Designing a minibinder against plant profilin

A lone aspartate stood out at our binding site, an acidic side chain on a largely hydrophobic helical face of profilin, the actin-binding protein, here from flowering plants. All the structures and binding changes you will hear about were a computer model's predictions, not experimental observations.

The target had this sequence: MDWAFVHKIWEKWISSNVGSGQLLKAALLLNFDPNGPSRLISTIAEQEGIKADPTEMCELVSFVKRNKLQTESFFIGQNQYLVTTIHESWFSARCMSTSKPAGEGAILMHTGAFLLIGLYDGSIGSACRAMVSLDQFAWQLSRRND

The 68-residue binder began as: SEAELVAEERRLSAQLAANQARERVLRRRHDGADGVSQIEINGTLIEIPLLQARSERTQGMIDAIRAQ

Structure prediction before any mutation:
């Protein structure tokens, strides 16, 4: 994997998609190998506002690996998210204890060797836009590393 | 090579057709949504715009190959 390439496209994508007033308030890119040992999991890049706990990230990767597709929950930055939609390569989840009127959620995408996570504020309409933004990054990543 | 471009165009065209077929299935399911759970409706509402964005990107790649 060309890490310089990954960081280059990540930084460009973040500047347009993540932050105050953007589609996503935070994003994480984890090194993920569904057949590998958990010690290969690392946070490749993360945006302001998330303090990724290594234990939370290991548990999240374990959740994705065992995905036999029951409704479950997971933690990111000590916030709990309940999985609401499961597809082959992505999951949608909603924050269980949000104080925000329109809510908030998470989209998780499996992109081969990576797990891409985006956090967004708002309703299901915001989830749709977040999903499309994350998919654009995942596509750029997959083209270079084919 | 020209052979590589032809193969890539055929692959992309097959991908586009698959995406469009999946989108049509989801739209019929959404249009007949009476009695369908909110979880299923929400999943469809996320997947349809995703397939639309992927199809637009795939069509753009096909157009670029054909312009060569």
């Amino acid at each position: 994997m060309d890490w310089a390439f990954v960081h280059k496209i990540w930084e460009k994508w973040i500047s347009s998609n993540v932050g105050s007033g953007q589609l996503l308030k935070a994003a994480l890119l984890l090194n993920f190998d569904p057949n590998g040992p958990s010690r290969l999991i690392s946070t490749i890049a993360e945006q302001e506002g998330i303090k990724a706990d290594p234990t939370e990230m290991c548990e999240l990767v374990s959740f994705v690996k065992r995905n036999k597709l029951q409704t479950e929950s997971f933690f990111i930055g000590q916030n709990q998210y309940l999985v609401t939609t499961i597809h082959e390569s992505w999951f949608s989840a909603r924050c269980m204890s949000t104080s925000k009127p329109a809510g908030e959620g998470a989209i998780l995408m499996h992109t081969g060797a990576f797990l891409l996570i985006g956090l967004y504020d708002g309703s299901i309409g915001s989830a749709c836009r977040a999903m499309v933004s994350l998919d654009q990054f995942a596509w750029q990543l997959s083209r270079r590393n084919d | 090579s020209e052979a590589e471009l032809v193969a890539e165009e055929r692959r992309l065209s097959a991908q586009l057709a698959a995406n469009q077929a999946r989108e049509r299935v989801l739209r019929r399911r959404h249009d007949g949504a009476d009695g369908v759970s909110q979880i299923e409706i929400n999943g469809t509402l996320i997947e349809i715009p995703l397939l639309q964005a992927r199809s637009e990107r795939t069509q753009g790649m096909i157009d670029a190959i054909r312009a060569q």

That aspartate was the target's Asp135. Its helix also presented Ile124, Ala127, Cys128, Met131, Val132 and Trp139, and nearby lay Thr84, Thr85 and Trp90 on strands and His87 in a loop. The binder laid its second helix along this surface, from Asn42 beside the target's Ile124 to Met61 beside Trp139. Every mutation was made in the binder, and each trial was built on and compared with the best design so far.

We began with L45E and R57K, both in the second helix, and the pair was predicted to be strongly affinity-reducing. The binder's Leu45 had grazed the target's Ile124 and Cys128, while its Arg57 had formed a salt bridge with Asp135 and lain against Trp139. The variant could not be placed reliably, so there were no new contacts to read. A charge beside hydrophobic surface could have hurt, as could lysine's shorter reach.

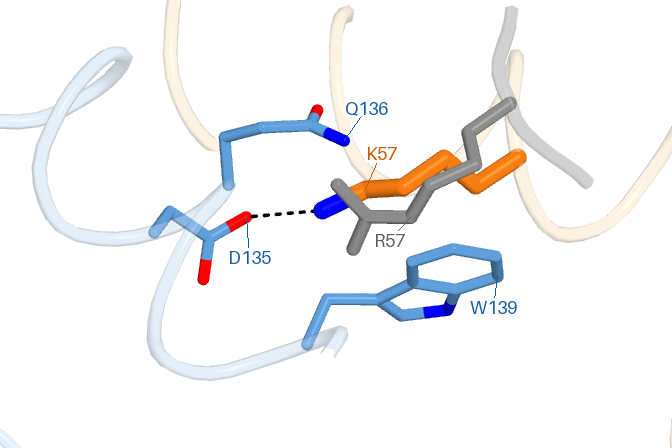
R57K is shown near Asp135, Gln136 and Trp139, with the old side chain gray, the new one orange and the target's residues blue. The close-ups each come from a single predicted structure, whose polar contacts are dashed; the description keeps to bonds found in a majority of the models.

Next came P49A, and the predicted outcome for binding was an improvement. Proline and alanine both rested on the target's Cys128, and the binder's Glu47 gained a close contact with His87. Proline lacks the backbone hydrogen that a helix uses for hydrogen bonding, so alanine probably made the second helix more regular. We carried P49A forward.

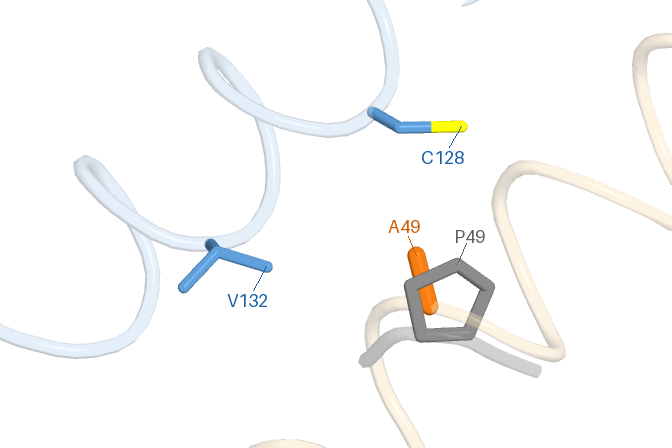
P49A is shown with the target's Cys128 and Val132.

Basically, A49V with R54L pushed predicted binding downward. Valine still met the target's Cys128, but further along the helix, Leu54 only brushed Asp135, where arginine had made both close contact and a salt bridge. The lost charge pair was the likelier cause, although the trial did not separate the mutations.

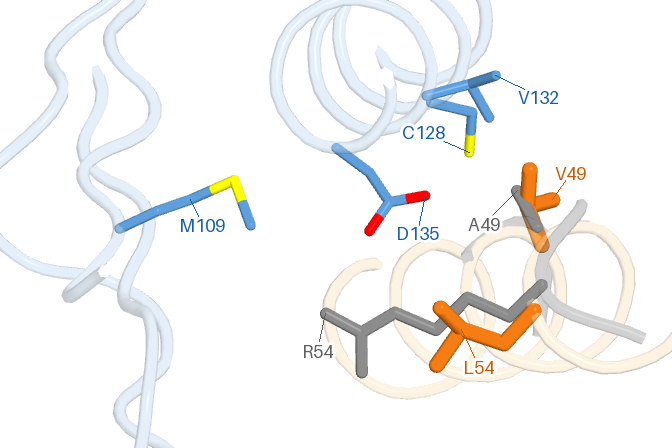
A49V and R54L are shown with the target's Met109, Cys128, Val132 and Asp135.

With A53S, the binder was expected to associate about as readily as the best design so far. Both small side chains sat against the target's Val132, and the added hydroxyl found no evident partner. Alanine stayed.

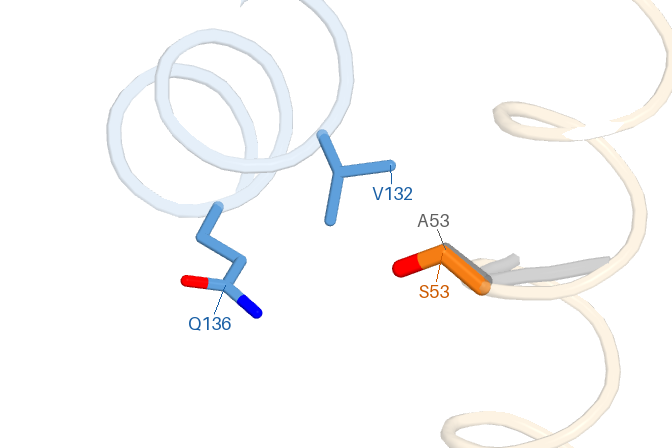
A53S is shown with the target's Val132 and Gln136.

For G32A with N42D, the computed effect on binding was favorable. Position 32, in the first helix, made no lasting contact with profilin either way. Asp42 leaned on the target's Ile124 as asparagine had, and the binder's Glu47 lost a contact with Trp90. The contacts did not explain the gain, though alanine generally steadies a helix and aspartate suits a helix's opening turn. Both mutations were kept.

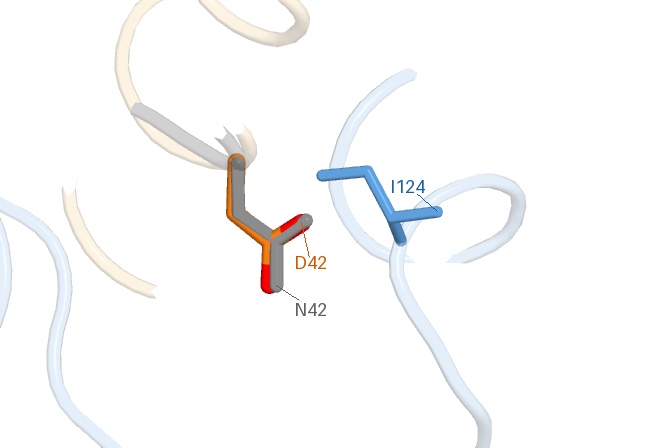
N42D is shown beside the target's Ile124.

Under L50I and R57F, the modelled affinity fell sharply. The binder's Leu50 had touched the target's Trp90, Met131 and Asp135, and isoleucine, which branches closer to the backbone, no longer reached Trp90. Phe57 stayed against Trp139 but could not form the salt bridge with Asp135. Either loss might have contributed.

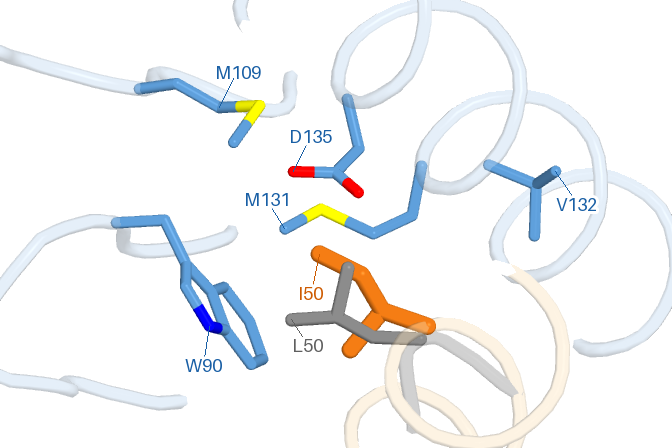
L50I is shown with the target's Trp90, Met109, Met131, Val132 and Asp135.

The D31N variant was predicted to be roughly affinity-neutral. Neither side chain at this first-helix position engaged profilin consistently, so removing the charge presumably mattered little. We retained aspartate.

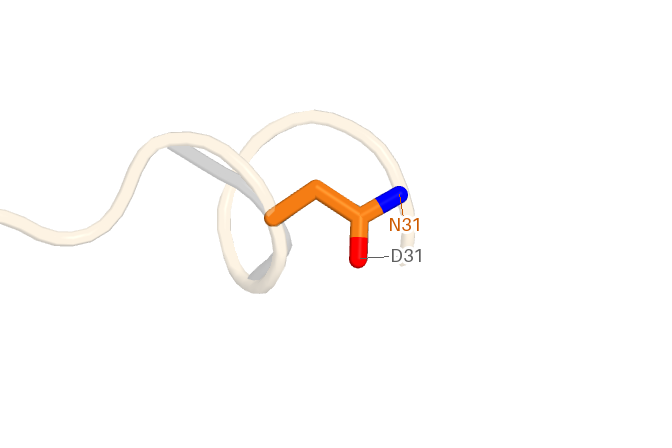
D31N is shown, with no target residue close enough to be drawn.

We then tried R54I with R57L, and the computed outcome was a steep decline. Both salt bridges to the target's Asp135 vanished, and the binder settled in a different position, with Ile54 against Trp90 and Met131 and Leu57 against Val132. The binder's Ile46 traded Trp90 for the target's Arg94, and its Glu47 found a hydrogen bond to Thr85, while its Ile39 left Thr84 and its Asp42 left Ile124. This suggested that the arginines helped hold the whole helix in register.

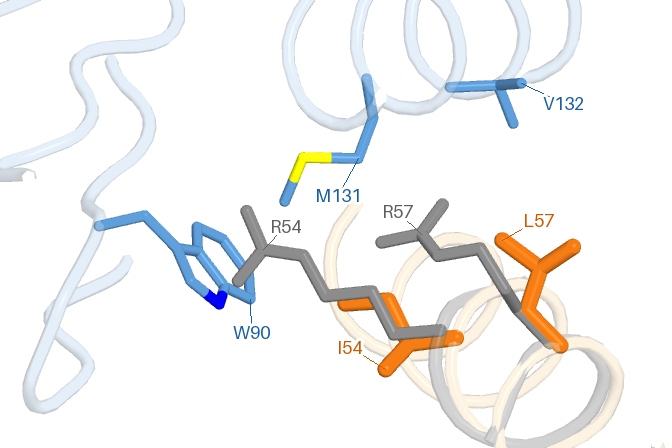
R54I and R57L are shown with the target's Trp90, Met131 and Val132, the old binder overlaid on the new pose.

A49G nudged nothing else in the sequence, and it pushed predicted binding downward. Alanine's methyl group had rested on the target's Cys128, whereas glycine merely skimmed Val132, and the binder's Ile46 now touched Cys128. Glycine, like proline, is a poor helix former, which could explain why alanine was favored over both.

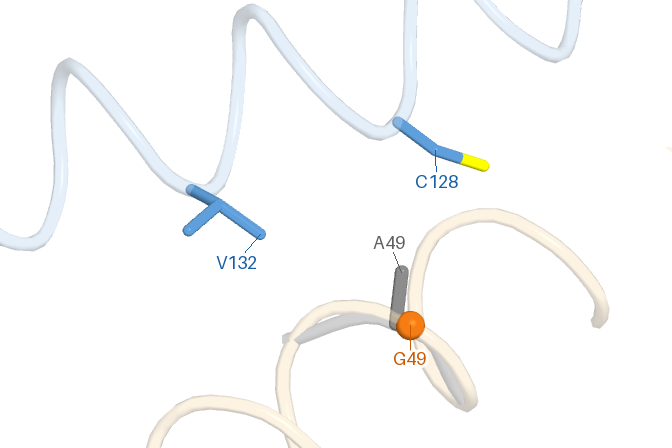
A49G is shown with the target's Cys128 and Val132.

Carrying D42F and R54N, the binder was predicted to associate less readily. Phe42 kept the contact with the target's Ile124 and spread onto Arg94, Ser123 and Ala127. But Asn54, short and uncharged, hardly reached Asp135. The broader contact apparently did not make up for the missing salt bridge, though phenylalanine's own effect remained unknown.

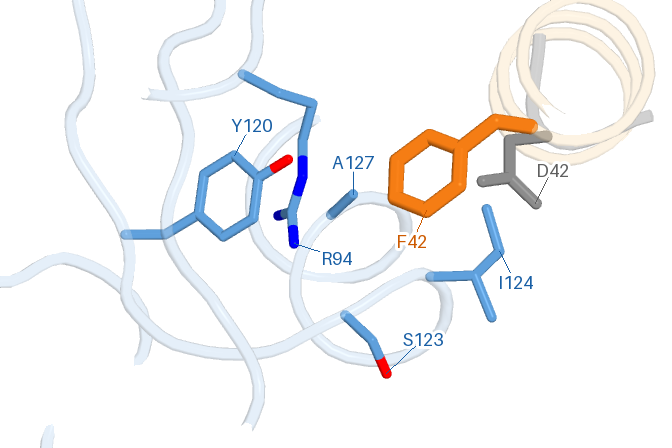
D42F is shown with the target's Arg94, Tyr120, Ser123, Ile124 and Ala127.

For E47D, the predicted effect was unfavorable. Like glutamate, Asp47 lay against the target's His87 and hydrogen-bonded to it, and it also touched Trp90. So lost contacts were not the explanation. Perhaps the shorter side chain strained the geometry, or aspartate's weaker preference for helices told against it.

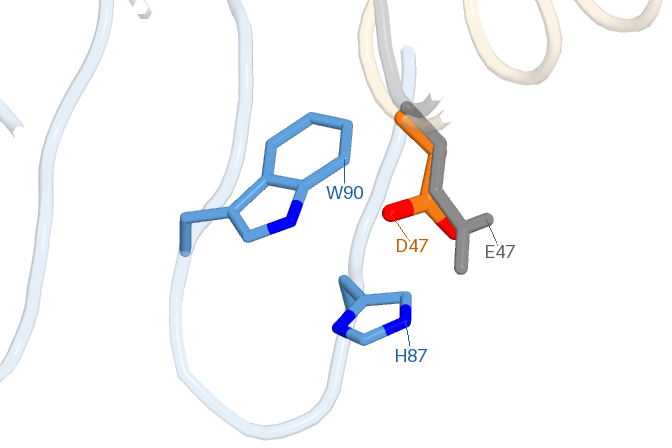
E47D is shown with the target's His87 and Trp90.

Under R57H, the computed affinity moved downward. Here position 57 changed alone. Histidine preserved the contact with the target's Trp139, but being shorter and mostly uncharged at neutral pH, it made no salt bridge to Asp135. A ring beside the tryptophan was apparently not enough.

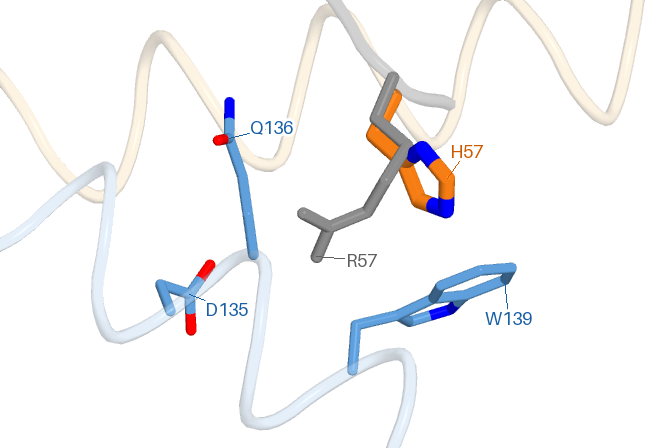
R57H is shown with the target's Asp135, Gln136 and Trp139.

The R57I variant was predicted to be affinity-reducing. Isoleucine also lay against the target's Trp139 and offered nothing to Asp135. With aromatic and aliphatic replacements giving the same result, we could infer that arginine's value lay in doing both jobs, covering the ring while delivering a positive charge to the acid.

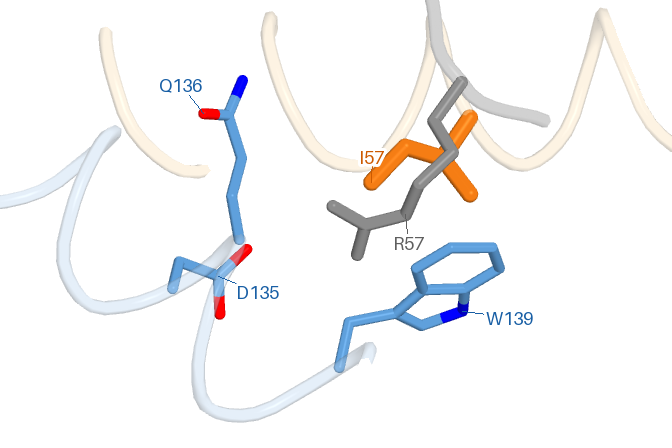
R57I is shown with the target's Asp135, Gln136 and Trp139.

Next we combined E23Y in the first helix with Q52R in the second, and the modelled outcome was an improvement. Neither position held on to profilin before or after, but the binder's Glu47 gained a hydrogen bond to the target's Trp90. Any benefit was probably indirect, perhaps through the binder's own fold or charge, and could not be assigned to either mutation. Both went forward.

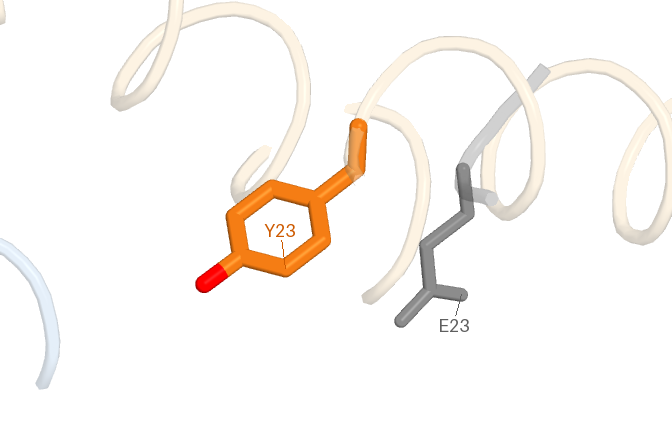
E23Y is shown with the old binder overlaid on the new pose and no target residue near enough to draw.

Basically, V25D with T44I sent predicted binding downward. These positions, in the first and second helices respectively, also stayed clear of the target. The binder's Glu47 switched its hydrogen bond from the target's Trp90 back to His87. That might have reflected a subtle change in how the helix sat, but the contacts gave no firm explanation.

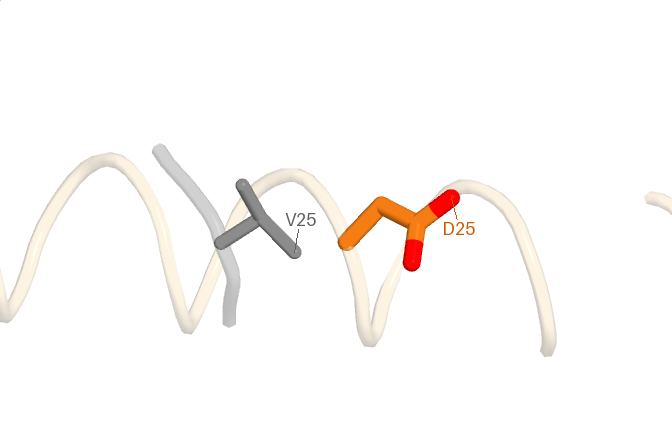
V25D is shown with the old binder overlaid on the new pose and no target residue near enough to draw.

With L45M, the binder was expected to associate about as readily as before. Leu45 by now rested against the target's Ile124, and methionine did the same. One flexible hydrophobic side chain seemed as good as another here, and leucine stayed.

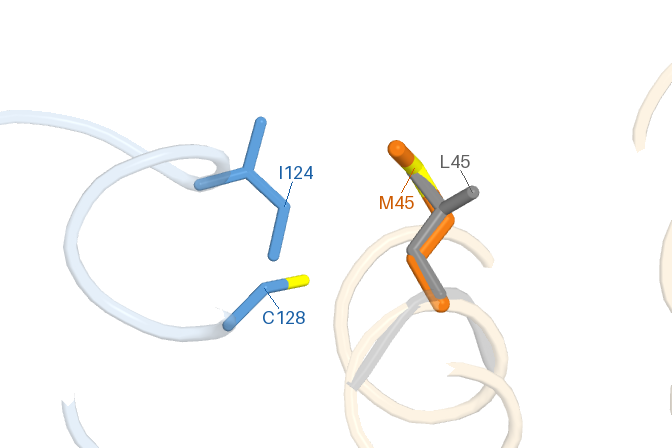
L45M is shown with the target's Ile124 and Cys128.

For A49F with M61F, the computed effect was essentially null. Phe49 still met the target's Cys128, Phe61 took over methionine's contact with Trp139, and the binder's Leu45 slid from Ile124 to Cys128. There was apparently room for a ring at position 49, so alanine's merit was probably not just its size. We kept neither mutation.

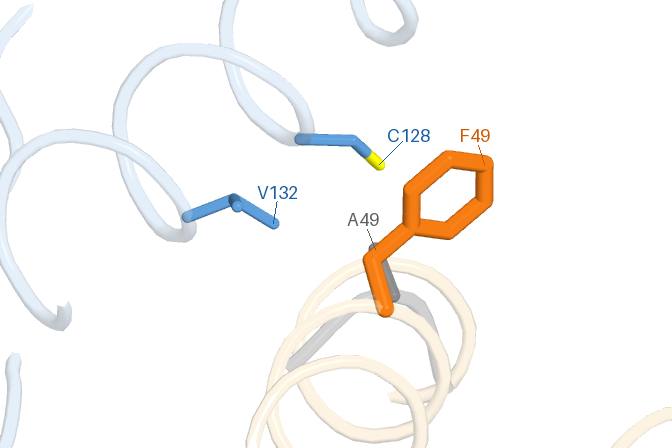
A49F is shown with the target's Cys128 and Val132.

Under G43M and R57N, the predicted affinity dropped a long way. Gly43, early in the second helix, had lightly touched the target's Thr85, His87 and Trp90, and methionine pressed against Thr85 alone. Asn57 gave up both Asp135 and Trp139. That loss plausibly explained much of the fall, though added bulk at position 43 might have contributed.

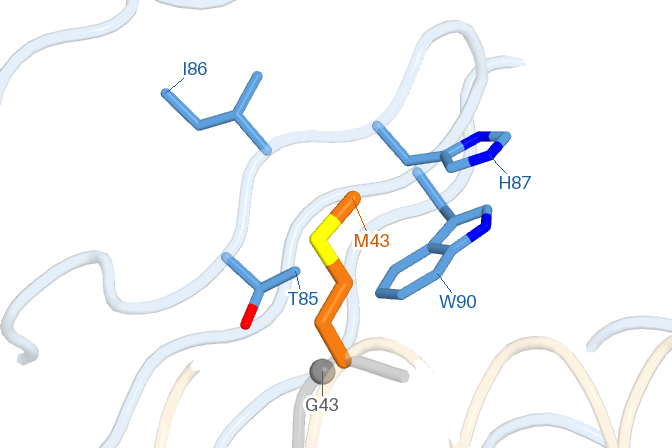
G43M is shown with the target's Thr85, Ile86, His87 and Trp90.

The variant with L45V and I46M was predicted to be about affinity-neutral. Val45 kept the contact with the target's Ile124. Met46 retained isoleucine's neighbors, Trp90, Ile124, Ala127 and Met131, and extended to Ser92 and Ile107 on the strands. The longer reach brought no net benefit in this pairing, and neither mutation was kept.

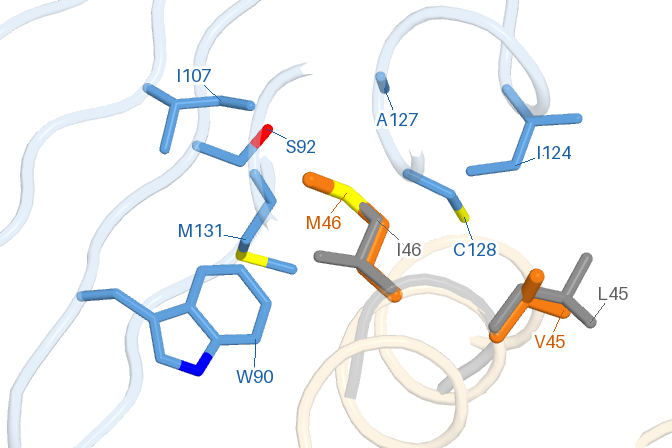
I46M and L45V are shown with the target's Trp90, Ser92, Ile107, Ile124, Ala127, Cys128 and Met131.

The best design overall therefore carried E23Y, G32A, N42D, P49A and Q52R. It was predicted to bind far better than the starting design, with a confidently modelled interface.

Its sequence was: SEAELVAEERRLSAQLAANQARYRVLRRRHDAADGVSQIEIDGTLIEIALLRARSERTQGMIDAIRAQ

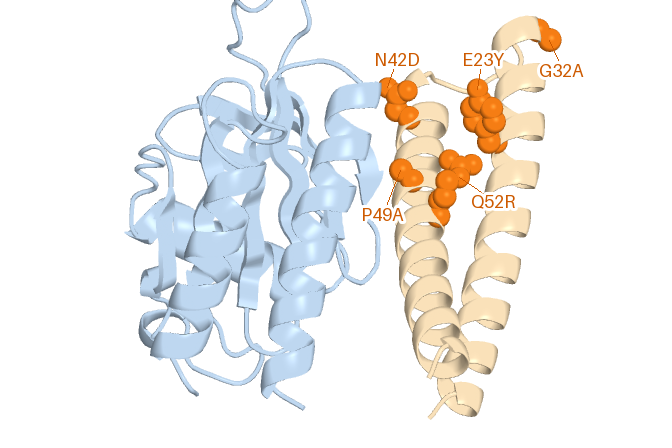
The final complex is shown with the target pale blue, the binder pale orange and the side chains that differ from the start as orange spheres.

So what did this profilin want from a binder? The predictions favored arginines at binder positions 54 and 57, both paired with the target's Asp135. The case was clearest for Arg57, which also covered Trp139, since Arg54 was only ever replaced alongside another mutation. Hydrophobic side chains carried the rest of the helical face, with the binder's Leu45 on Ile124, Ile46 among Trp90, Ile124, Ala127 and Met131, Leu50 on Met131, and Met61 on Trp139. Positions 45, 46 and 61 appeared to tolerate other hydrophobic residues. A helix-friendly alanine suited position 49 over the target's Cys128, a small residue served at 53 over Val132, and glutamate was preferred at 47 beside His87 and Trp90.

The predictions argued against replacing either arginine, putting proline or glycine at 49, or shortening Glu47. They also gave no reason to chase extra contact for its own sake, because the gains came with mutations that kept the existing interface largely intact and may have helped the binder hold its shape.